The starting design was an antibody Fv directed at an HPt domain-containing protein from Rhodobacterales, and it lay across the target's helices.

Target: MTDYAEKVLQIRHRFLANLEQRLGGIEAEIRRVEQGAPGAAADLHLALHDLTGNAAMLGLDEMTAEARRGLAVLEGGRLEAEAGRAAALDDIRASVARLLELKK

Starting design: VH: EVQLVESGGGLVQPGGSLRLSCAASGFFISDYGIHWVRQAPGKGLEWVASINLEYDIKSYADSVKGRFTISADTSKNTAYLQMNSLRAEDTAVYYCARTSTPYFGLVIRFPYWGQGTLVTVSS VL: DIQMTQSPSSLSASVGDRVTITCRASQSIGNDLAWYQQKPGKAPKLLIYSARYLQSGVPSRFSGSRSGTDFTLTISSLQPEDFATYYCQQAGFIGEPSTFGQGTKVEIK

Predicted structure:
């Protein structure tokens, strides 16, 4: 096994081992959006974007697909209007719950 | 408030050594990637080295491998760049920079930078 | 290493102009490209991440796009504070080298 392949496996293991804590950070950003905190929507978008990219780079296909669903909620502009924001945030929460299920 | 403050730059002779410090505040360096990027006078940006304490990974540009060592002291919330066997072409402003998110910092980009510290390698 | 070739090396423009800067990667990097602005004596400032997303606090006149290995930074209406040098960066994976383009200096005409 090459040094690169071994390094990727090490990163994947650590990524999965801490996934609940990592997803807790996303839940905190969702709460900040609900509270109207300045920049919170952008921070949430960045966190979901990075989760999606990291899962893809680590070959975690089911997690990538689920994270993309959460990211798509934000990229559809659903947080821009106060009407529908709560439903959009609930959709993102559902993606987080499914990501936790994938960890087992 | 996130801040990065570099120190330890100065004038050094070729073949000499310096240690740069990057003192971090407003976040724990154990949760992020810390990178060194340098800029020679009148030139562009050059990535130099990185440390990620969460994944225990260090990496270096080919131009500095074997001469520079990146490290960190979490008790001081400070990263270091030990520079040995310095050459005239190492003359630059050295910046430290932090990656974006504490939990998903596998992709390398820098929303936070220090002010830089000048290293001059000259006889 | 991935090479990032930036063009032009410099340009002159007036306030209000539309400015386009391009960056080409020597191989496929997906959307893993960032854009930075740097003013003399200052640290770089992140503008765009993942080829097209605006960093928090960056004005909407900045935008990024990708076509294959070609990446574009556009300033839709140049402002006085936008005279600076711009760099692209291949925003690689942890543990791998990252590379910057050579820079594009935007000067007042």
């Amino acid at each position: 096994m090459t040094d690169y392949a071994e390094k990727v496996l090490q990163i994947r293991h650590r990524f999965l081992a801490n996934l609940e804590q990592r997803l807790g950070g996303i839940e905190a950003e969702i709460r900040r959006v609900e509270q109207g905190a300045p920049g919170a929507a952008a921070d949430l978008h960045l966190a979901l974007h990075d989760l999606t990219g990291n899962a893809a780079m680590l070959g975690l296909d089911e997690m990538t697909a689920e994270a993309r669903r959460g990211l798509a909620v934000l990229e559809g502009g659903r947080l821009e209007a106060e009407a529908g924001r709560a439903a959009a945030l609930d959709d993102i929460r559902a993606s987080v719950a499914r990501l936790l299920e994938l960890k087992k | 408030e996130v801040q990065l403050v570099e120190s330890g730059g100065g004038l050094v002779q070729p073949g000499g050594s310096l240690r740069l410090s990057c003192a971090a505040s407003g976040f724990f360096i154990s949760d992020y990637g810390i990178h060194w990027v340098r800029q020679a006078p009148g030139k562009g940006l050059e990535w130099v080295a990185s440390i990620n304490l969460e994944y225990d990974i260090k990496s270096y540009a080919d131009s500095v491998k074997g001469r520079f060592t990146i490290s960190a002291d979490t008790s001081k919330n400070t990263a270091y760049l030990q520079m040995n066997s310095l050459r005239a072409e190492d003359t630059a402003v050295y910046y430290c920079a932090r990656t974006s998110t504490p939990y998903f910092g596998l992709v390398i980009r820098f929303p936070y930078w220090g002010q830089g510290t000048l290293v001059t390698v000259s006889s | 290493d991935i090479q990032m070739t930036q063009s032009p090396s410099s340009l002159s423009a007036s306030v209000g102009d539309r400015v386009t800067i391009t960056c080409r990667a020597s191989q496929s990097i997906g959307n893993d490209l960032a854009w930075y602005q740097q003013k003399p004596g200052k640290a770089p400032k992140l503008l765009i991440y993942s080829a097209r997303y605006l960093q928090s606090g960056v004005p909407s006149r900045f935008s990024g796009s990708r076509s294959g290995t070609d990446f574009t930074l556009t300033i839709s209406s140049l402002q006085p504070e936008d005279f600076a040098t711009y760099y692209c960066q291949q925003a690689g994976f942890i543990g791998e080298p990252s590379t910057f383009g050579q820079g594009t200096k935007v000067e007042i005409k």

Numbering is sequential along each chain, and residues without a heavy-chain or light-chain label are the target's. CDR-H3 occupied the middle of the site, around Arg22, Asp50 and Asn54. CDR-H2 and CDR-L3 converged on Ile11, while CDR-L2 faced His45, His49 and Glu75. All structures and effects were computed rather than determined by experiment.

The first variant was heavy-chain Y55H/L106V. The tyrosine had hydrogen-bonded to Gln10 and Arg22 and contacted Ile11 and Arg14; the leucine had rested on Ile11, Asn54 and Leu58. The predicted effect on binding was strongly negative. No reliable pose emerged, but both smaller side chains may have left Ile11 poorly covered.

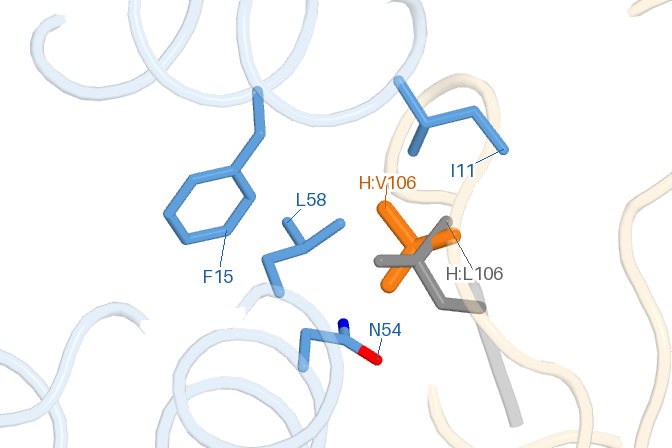
Heavy-chain L106V near Ile11, Asn54 and Leu58, with the old side chain gray, the new one orange and target residues blue. These views use one predicted model apiece and draw its polar contacts as dashes; the text goes by what most predictions agree on, which may be fewer bonds.

Heavy-chain F104D/R109T was combined with light-chain F93L. Heavy-chain Phe104 had sat among Phe15, Arg22, Ile26 and Leu51, heavy-chain Arg109 had paired with Asp50, and light-chain Phe93 had touched Ile11 and Met57. This variant was predicted to be a far worse binder than the start. Its placement was uncertain; burying a carboxylate near Asp50 while removing a salt bridge was plausibly costly.

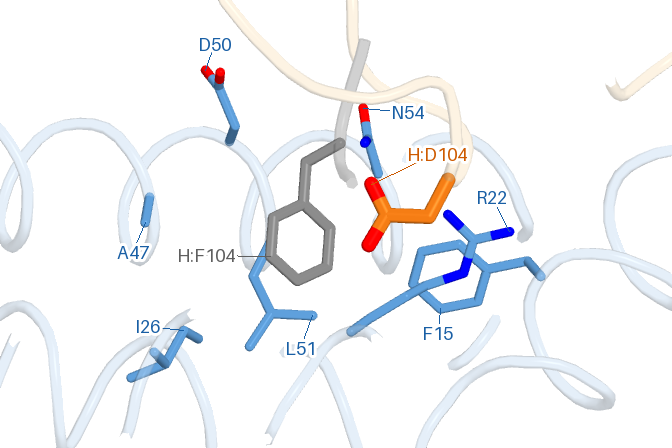
Heavy-chain F104D, laid onto the earlier pose, with Phe15, Arg22, Asp50 and Leu51.

Heavy-chain R109S with light-chain Y49W/S50H replaced the Asp50 salt-bridge partner and the hydrogen-bond partners of His45 and His49, respectively. The set weakened predicted binding. The complex could not be modelled with confidence, and either lost polar bonds or added bulk could have been responsible.

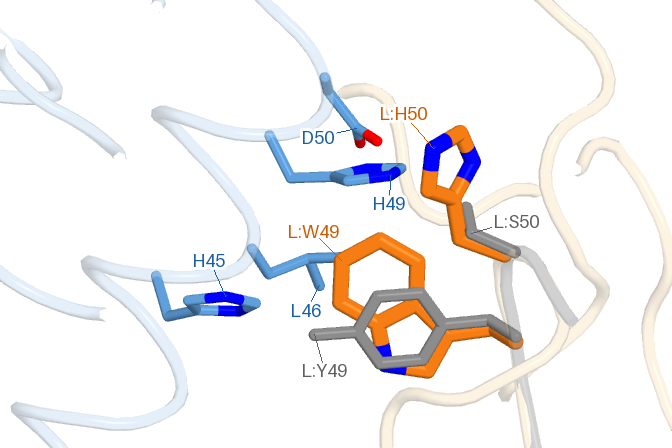
Light-chain Y49W/S50H, laid onto the earlier pose, with His45, Leu46 and His49.

Heavy-chain F104Y added a hydroxyl to the ring lying between Phe15, Ile26 and Leu51. Under this substitution, computed binding was worse. No dependable pose was found, but the largely nonpolar pocket probably accommodated a hydroxyl poorly.

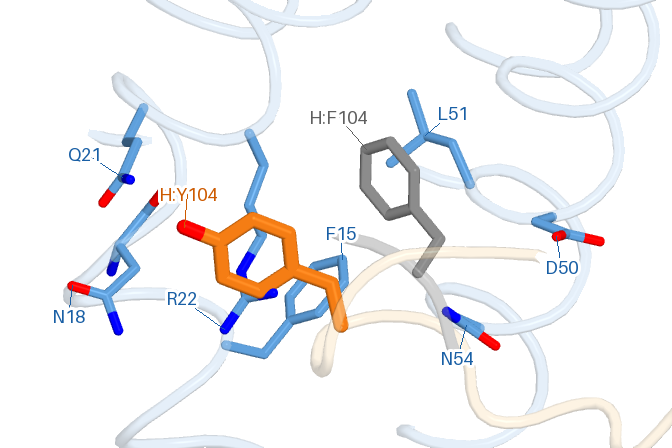
Heavy-chain F104Y, laid onto the earlier pose, with Phe15, Arg22 and Leu51.

Heavy-chain E54Y/Y103L altered two neighbours of Arg22: the glutamate had formed a salt bridge with it, and the tyrosine had leaned on it and Gly25. In their presence, predicted binding appeared greatly diminished. The pose was unresolved, although Arg22 presumably lost both a countercharge and an aromatic partner.

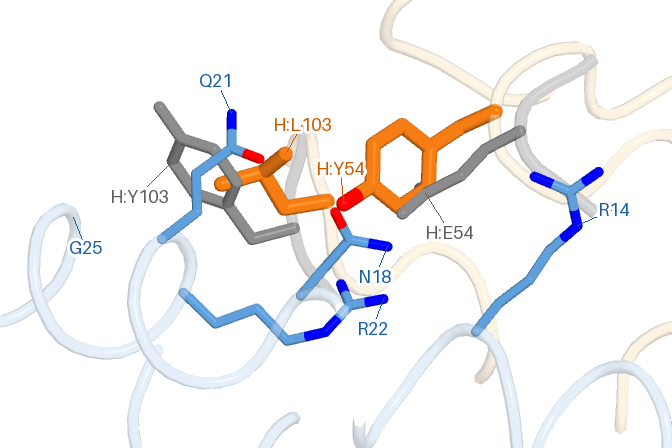
Heavy-chain E54Y/Y103L with Arg14, Arg22 and Gly25.

Light-chain G95L placed a side chain where glycine had only grazed Lys7. Its predicted effect on binding was positive, making this the best design so far. The leucine met Tyr4, Lys7 and Ile11, while light-chain Phe93 lost contact with Ile11. Covering more of this helix's nonpolar face probably explained the gain.

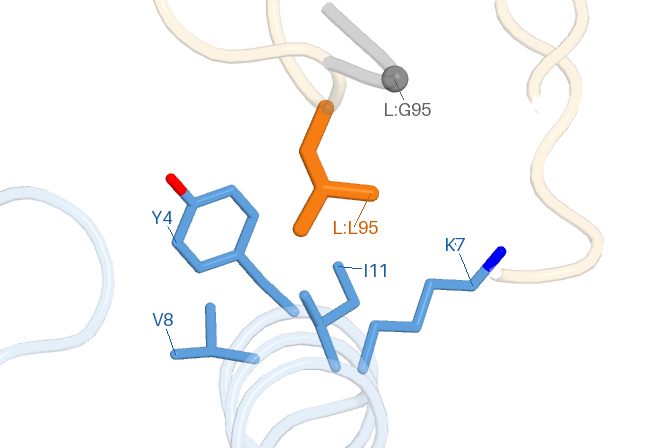
Light-chain G95L with Tyr4, Lys7, Val8 and Ile11.

Light-chain R52N/F93W replaced an arginine paired with Glu75 and a phenylalanine touching Tyr4, Met57 and Leu58. The variant was predicted to bind about as well as the best design so far and was not kept. The asparagine made no lasting contact, whereas the tryptophan hydrogen-bonded to Tyr4 and touched Val8 and Met57. The salt bridge was either dispensable or compensated.

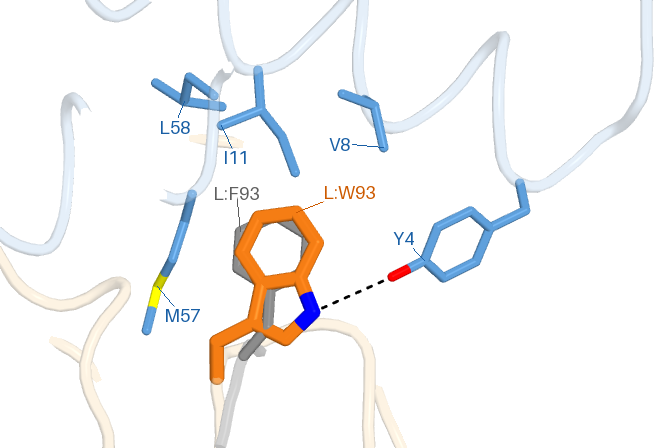
Light-chain F93W with Tyr4, Val8, Met57 and Leu58.

Light-chain S50D/Y53F/L95F changed the serine bonded to His49, the tyrosine bonded to Glu75 and the leucine against Tyr4, Lys7 and Ile11. Together they weakened modelled binding. The aspartate preserved the His49 bond, but the Glu75 bond vanished with the hydroxyl, and light-chain Phe95 traded Lys7 for Val8. Either difference could have contributed.

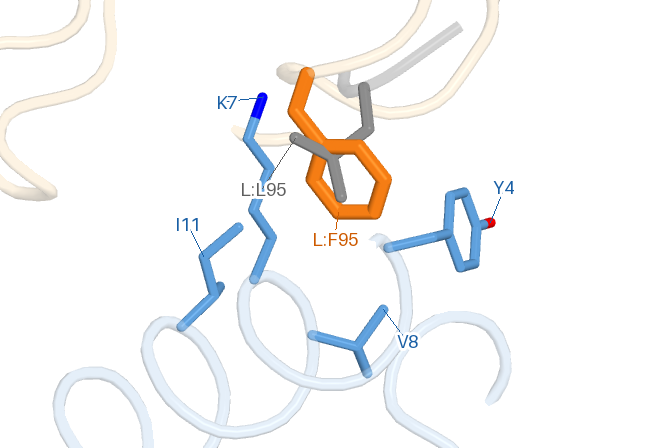
Light-chain L95F with Tyr4, Lys7, Val8 and Ile11.

Heavy-chain E54D/F104L shortened the acid paired with Arg22 and replaced the ring beside Phe15 and Leu51. Under this pair, predicted binding was better, and both were carried forward. The aspartate retained the salt bridge, and the leucine lost Phe15 but still met Leu51. Heavy-chain Tyr55 gained packing against Arg22 and heavy-chain Leu106 a backbone hydrogen bond with Asn54, suggesting a closer overall fit.

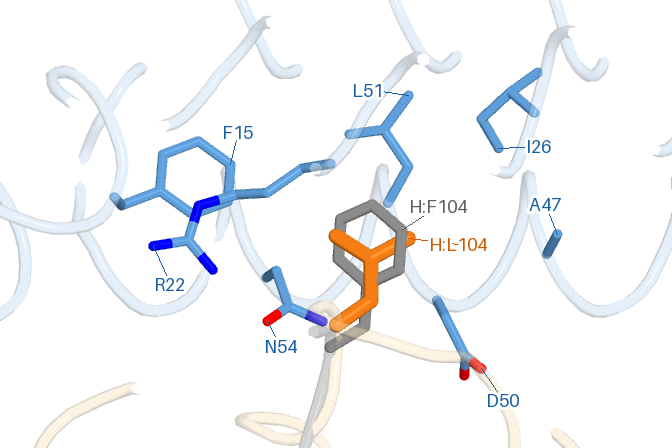
Heavy-chain F104L with Phe15, Arg22, Leu51 and Asn54.

In heavy-chain Y55F/T101R, the original tyrosine had contacted Ile11, Arg14, Phe15 and Arg22, and the threonine had hydrogen-bonded to Asp50. Computed binding appeared essentially unaffected, and the pair was not adopted. The phenylalanine gave up Arg14 and a hydrogen bond to Arg22, while the arginine exchanged the Asp50 bond for a Glu29 salt bridge. Opposing effects may have cancelled.

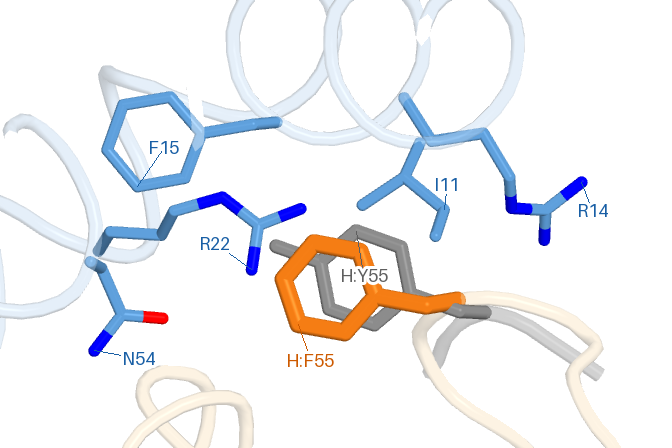
Heavy-chain Y55F with Ile11, Arg14, Phe15 and Arg22.

Heavy-chain T101R was then tested alone, replacing the threonine against Ala47 and Asp50. The predicted effect on binding was negative. The arginine again reached Glu29, which apparently did not repay the loss of the short Asp50 hydrogen bond. By inference, heavy-chain Y55F had offset this cost in the preceding variant.

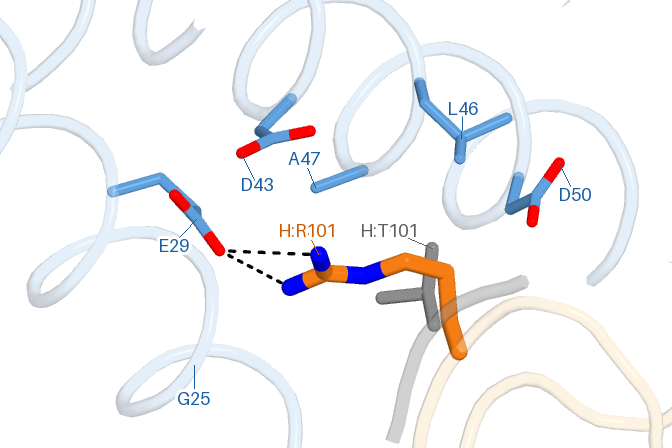
Heavy-chain T101R with Glu29, Leu46, Ala47 and Asp50.

Heavy-chain Y55F/V107I was joined with light-chain Q55L. The tyrosine had lain between Ile11 and Arg22, the valine against Gly53, Asn54 and Met57, and the glutamine at the edge of Leu46. This variant was a better predicted binder and became the best design so far. The phenylalanine stayed on Ile11, Phe15 and Arg22, the isoleucine exchanged Asn54 for Asp50, and the leucine remained marginal. Better nonpolar packing was a likely cause, though no substitution was isolated.

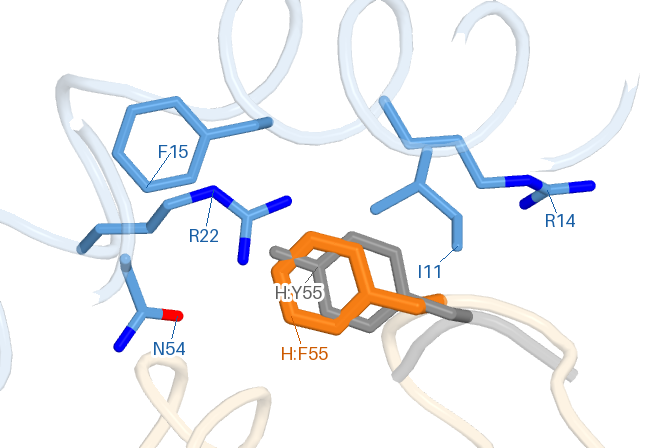
Heavy-chain Y55F with Ile11, Phe15, Arg22 and Asn54.

Heavy-chain L104F/P111G changed the leucine touching Arg22, Asp50, Leu51 and Asn54, along with a proline lacking stable target contact. The pair strengthened predicted binding and was retained. The restored ring additionally reached Phe15 and Ile26, and the glycine stayed off the target. Fuller occupation of the pocket or altered loop flexibility could have accounted for this.

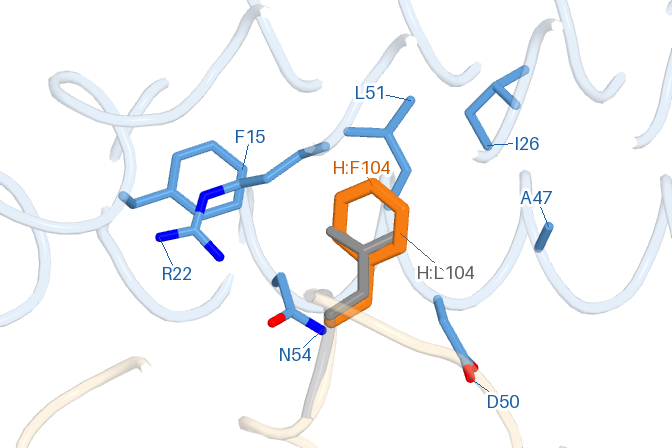
Heavy-chain L104F with Phe15, Ile26, Leu51 and Asn54.

Heavy-chain F104W enlarged that same ring, and the accompanying light-chain G92D replaced a glycine that skimmed Met57. Under these substitutions, modelled binding was worse. The tryptophan touched Leu23 instead of Ile26, and the aspartate found no partner. Backbone hydrogen bonds to Asn54 were lost from heavy-chain positions 104 and 106, suggesting that the indole displaced the loop.

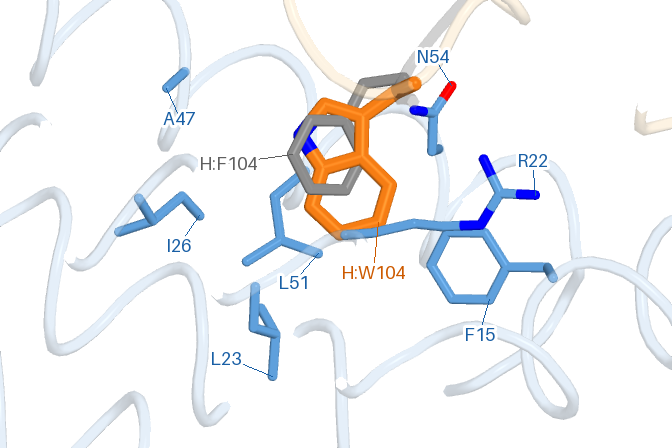
Heavy-chain F104W with Phe15, Leu23, Ile26 and Asn54.

Heavy-chain S100A/I107L was combined with light-chain F93Y. The serine had touched Leu46, the isoleucine Asp50, Gly53 and Met57, and the phenylalanine Tyr4, Val8, Met57 and Leu58. Predicted binding appeared diminished. The alanine scarcely reached Leu46, the leucine kept only Asp50 and the tyrosine only Met57, so thinner packing was the probable cause.

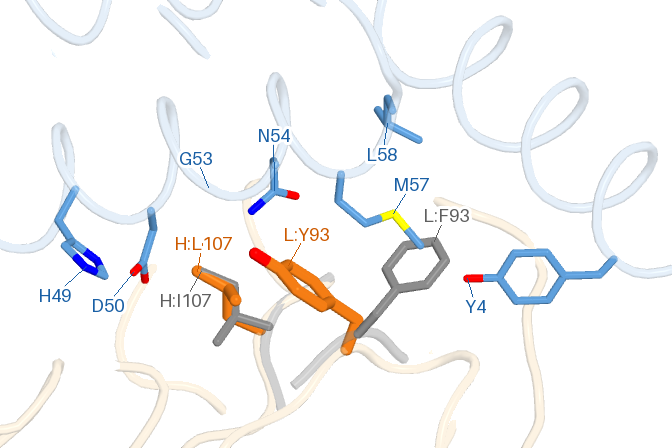
Heavy-chain I107L and light-chain F93Y with Tyr4, Asp50, Gly53 and Met57.

Heavy-chain D56M/I57V changed residues resting on Arg14 and Ile11, respectively. The computed effect on binding was about neutral, and neither was kept. Both contacts persisted, suggesting some tolerance at this edge of the site.

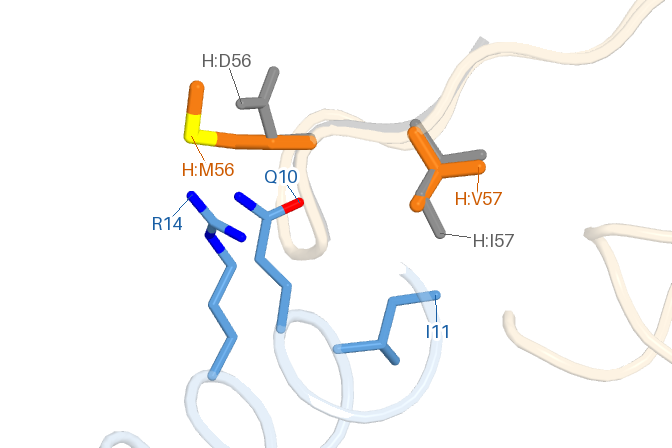
Heavy-chain D56M/I57V with Gln10, Ile11 and Arg14.

Heavy-chain L53Y replaced a leucine that only brushed Arg14. The variant was predicted to be about as good a binder as the best design so far, which stood. The tyrosine formed no stable target contact, probably explaining its small influence.

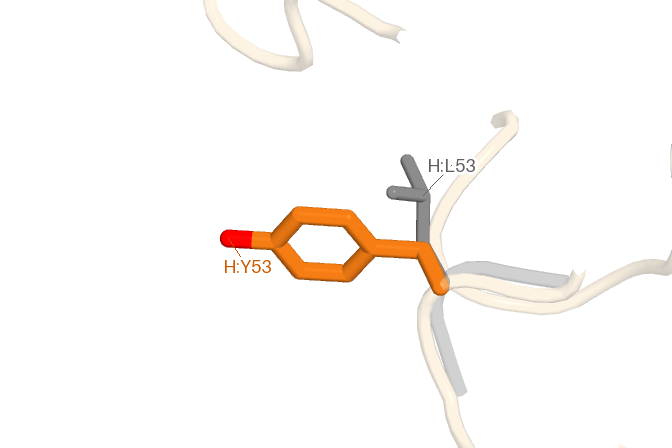
Heavy-chain L53Y, with no target residue close enough to be drawn.

Heavy-chain F55Y/I107G was tested with light-chain L55A. The phenylalanine had contacted Ile11, Phe15 and Arg22, the isoleucine Asp50, Gly53 and Met57, and the leucine, faintly, Leu46. The set weakened predicted binding. The tyrosine exchanged Arg22 for Arg14, and neither small residue engaged the target. Lost packing at heavy-chain position 107 plausibly contributed.

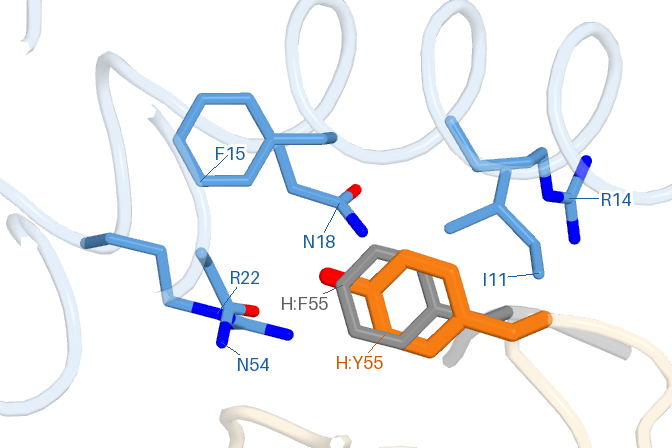
Heavy-chain F55Y with Ile11, Arg14, Phe15 and Arg22.

The best design overall carried heavy-chain E54D/Y55F/V107I/P111G and light-chain Q55L/G95L. It had a confidently modelled interface and was predicted to bind far better than the start.

Final design: VH: EVQLVESGGGLVQPGGSLRLSCAASGFFISDYGIHWVRQAPGKGLEWVASINLDFDIKSYADSVKGRFTISADTSKNTAYLQMNSLRAEDTAVYYCARTSTPYFGLIIRFGYWGQGTLVTVSS VL: DIQMTQSPSSLSASVGDRVTITCRASQSIGNDLAWYQQKPGKAPKLLIYSARYLLSGVPSRFSGSRSGTDFTLTISSLQPEDFATYYCQQAGFILEPSTFGQGTKVEIK

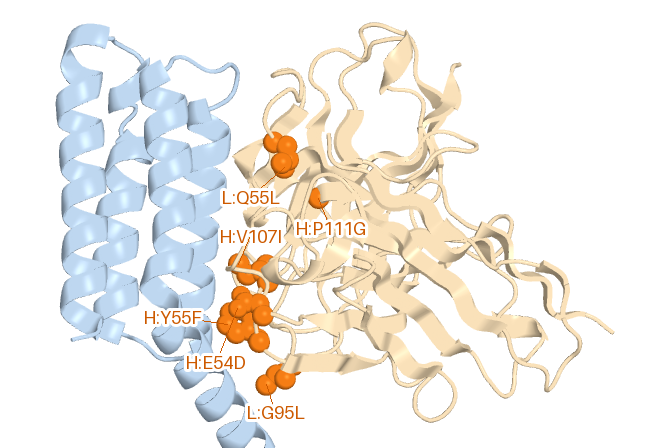
The final complex, with the target pale blue, the binder pale orange and side chains that differ from the start as orange spheres.

The predictions favored a nonpolar core bordered by specific polar bonds. Heavy-chain position 104 suited phenylalanine, or leucine, in the pocket by Phe15 and Leu51. Heavy-chain Phe55 and Leu106 and light-chain Leu95 covered Ile11, while heavy-chain Ile107 and light-chain Phe93 covered Met57. Around them, the favored designs kept an acid at heavy-chain position 54 for Arg22, heavy-chain Thr101 and Arg109 for Asp50, and light-chain Tyr49, Ser50 and Tyr53 for His45, His49 and Glu75.

The clearest substitutions to avoid were tyrosine at heavy-chain position 104 and arginine at heavy-chain position 101, each unfavorable alone. Evidence from combined substitutions also argued against charge or extra bulk in the pocket, stripping Arg22 or Asp50 of their partners, and shrinking the side chains that covered Ile11 and Met57.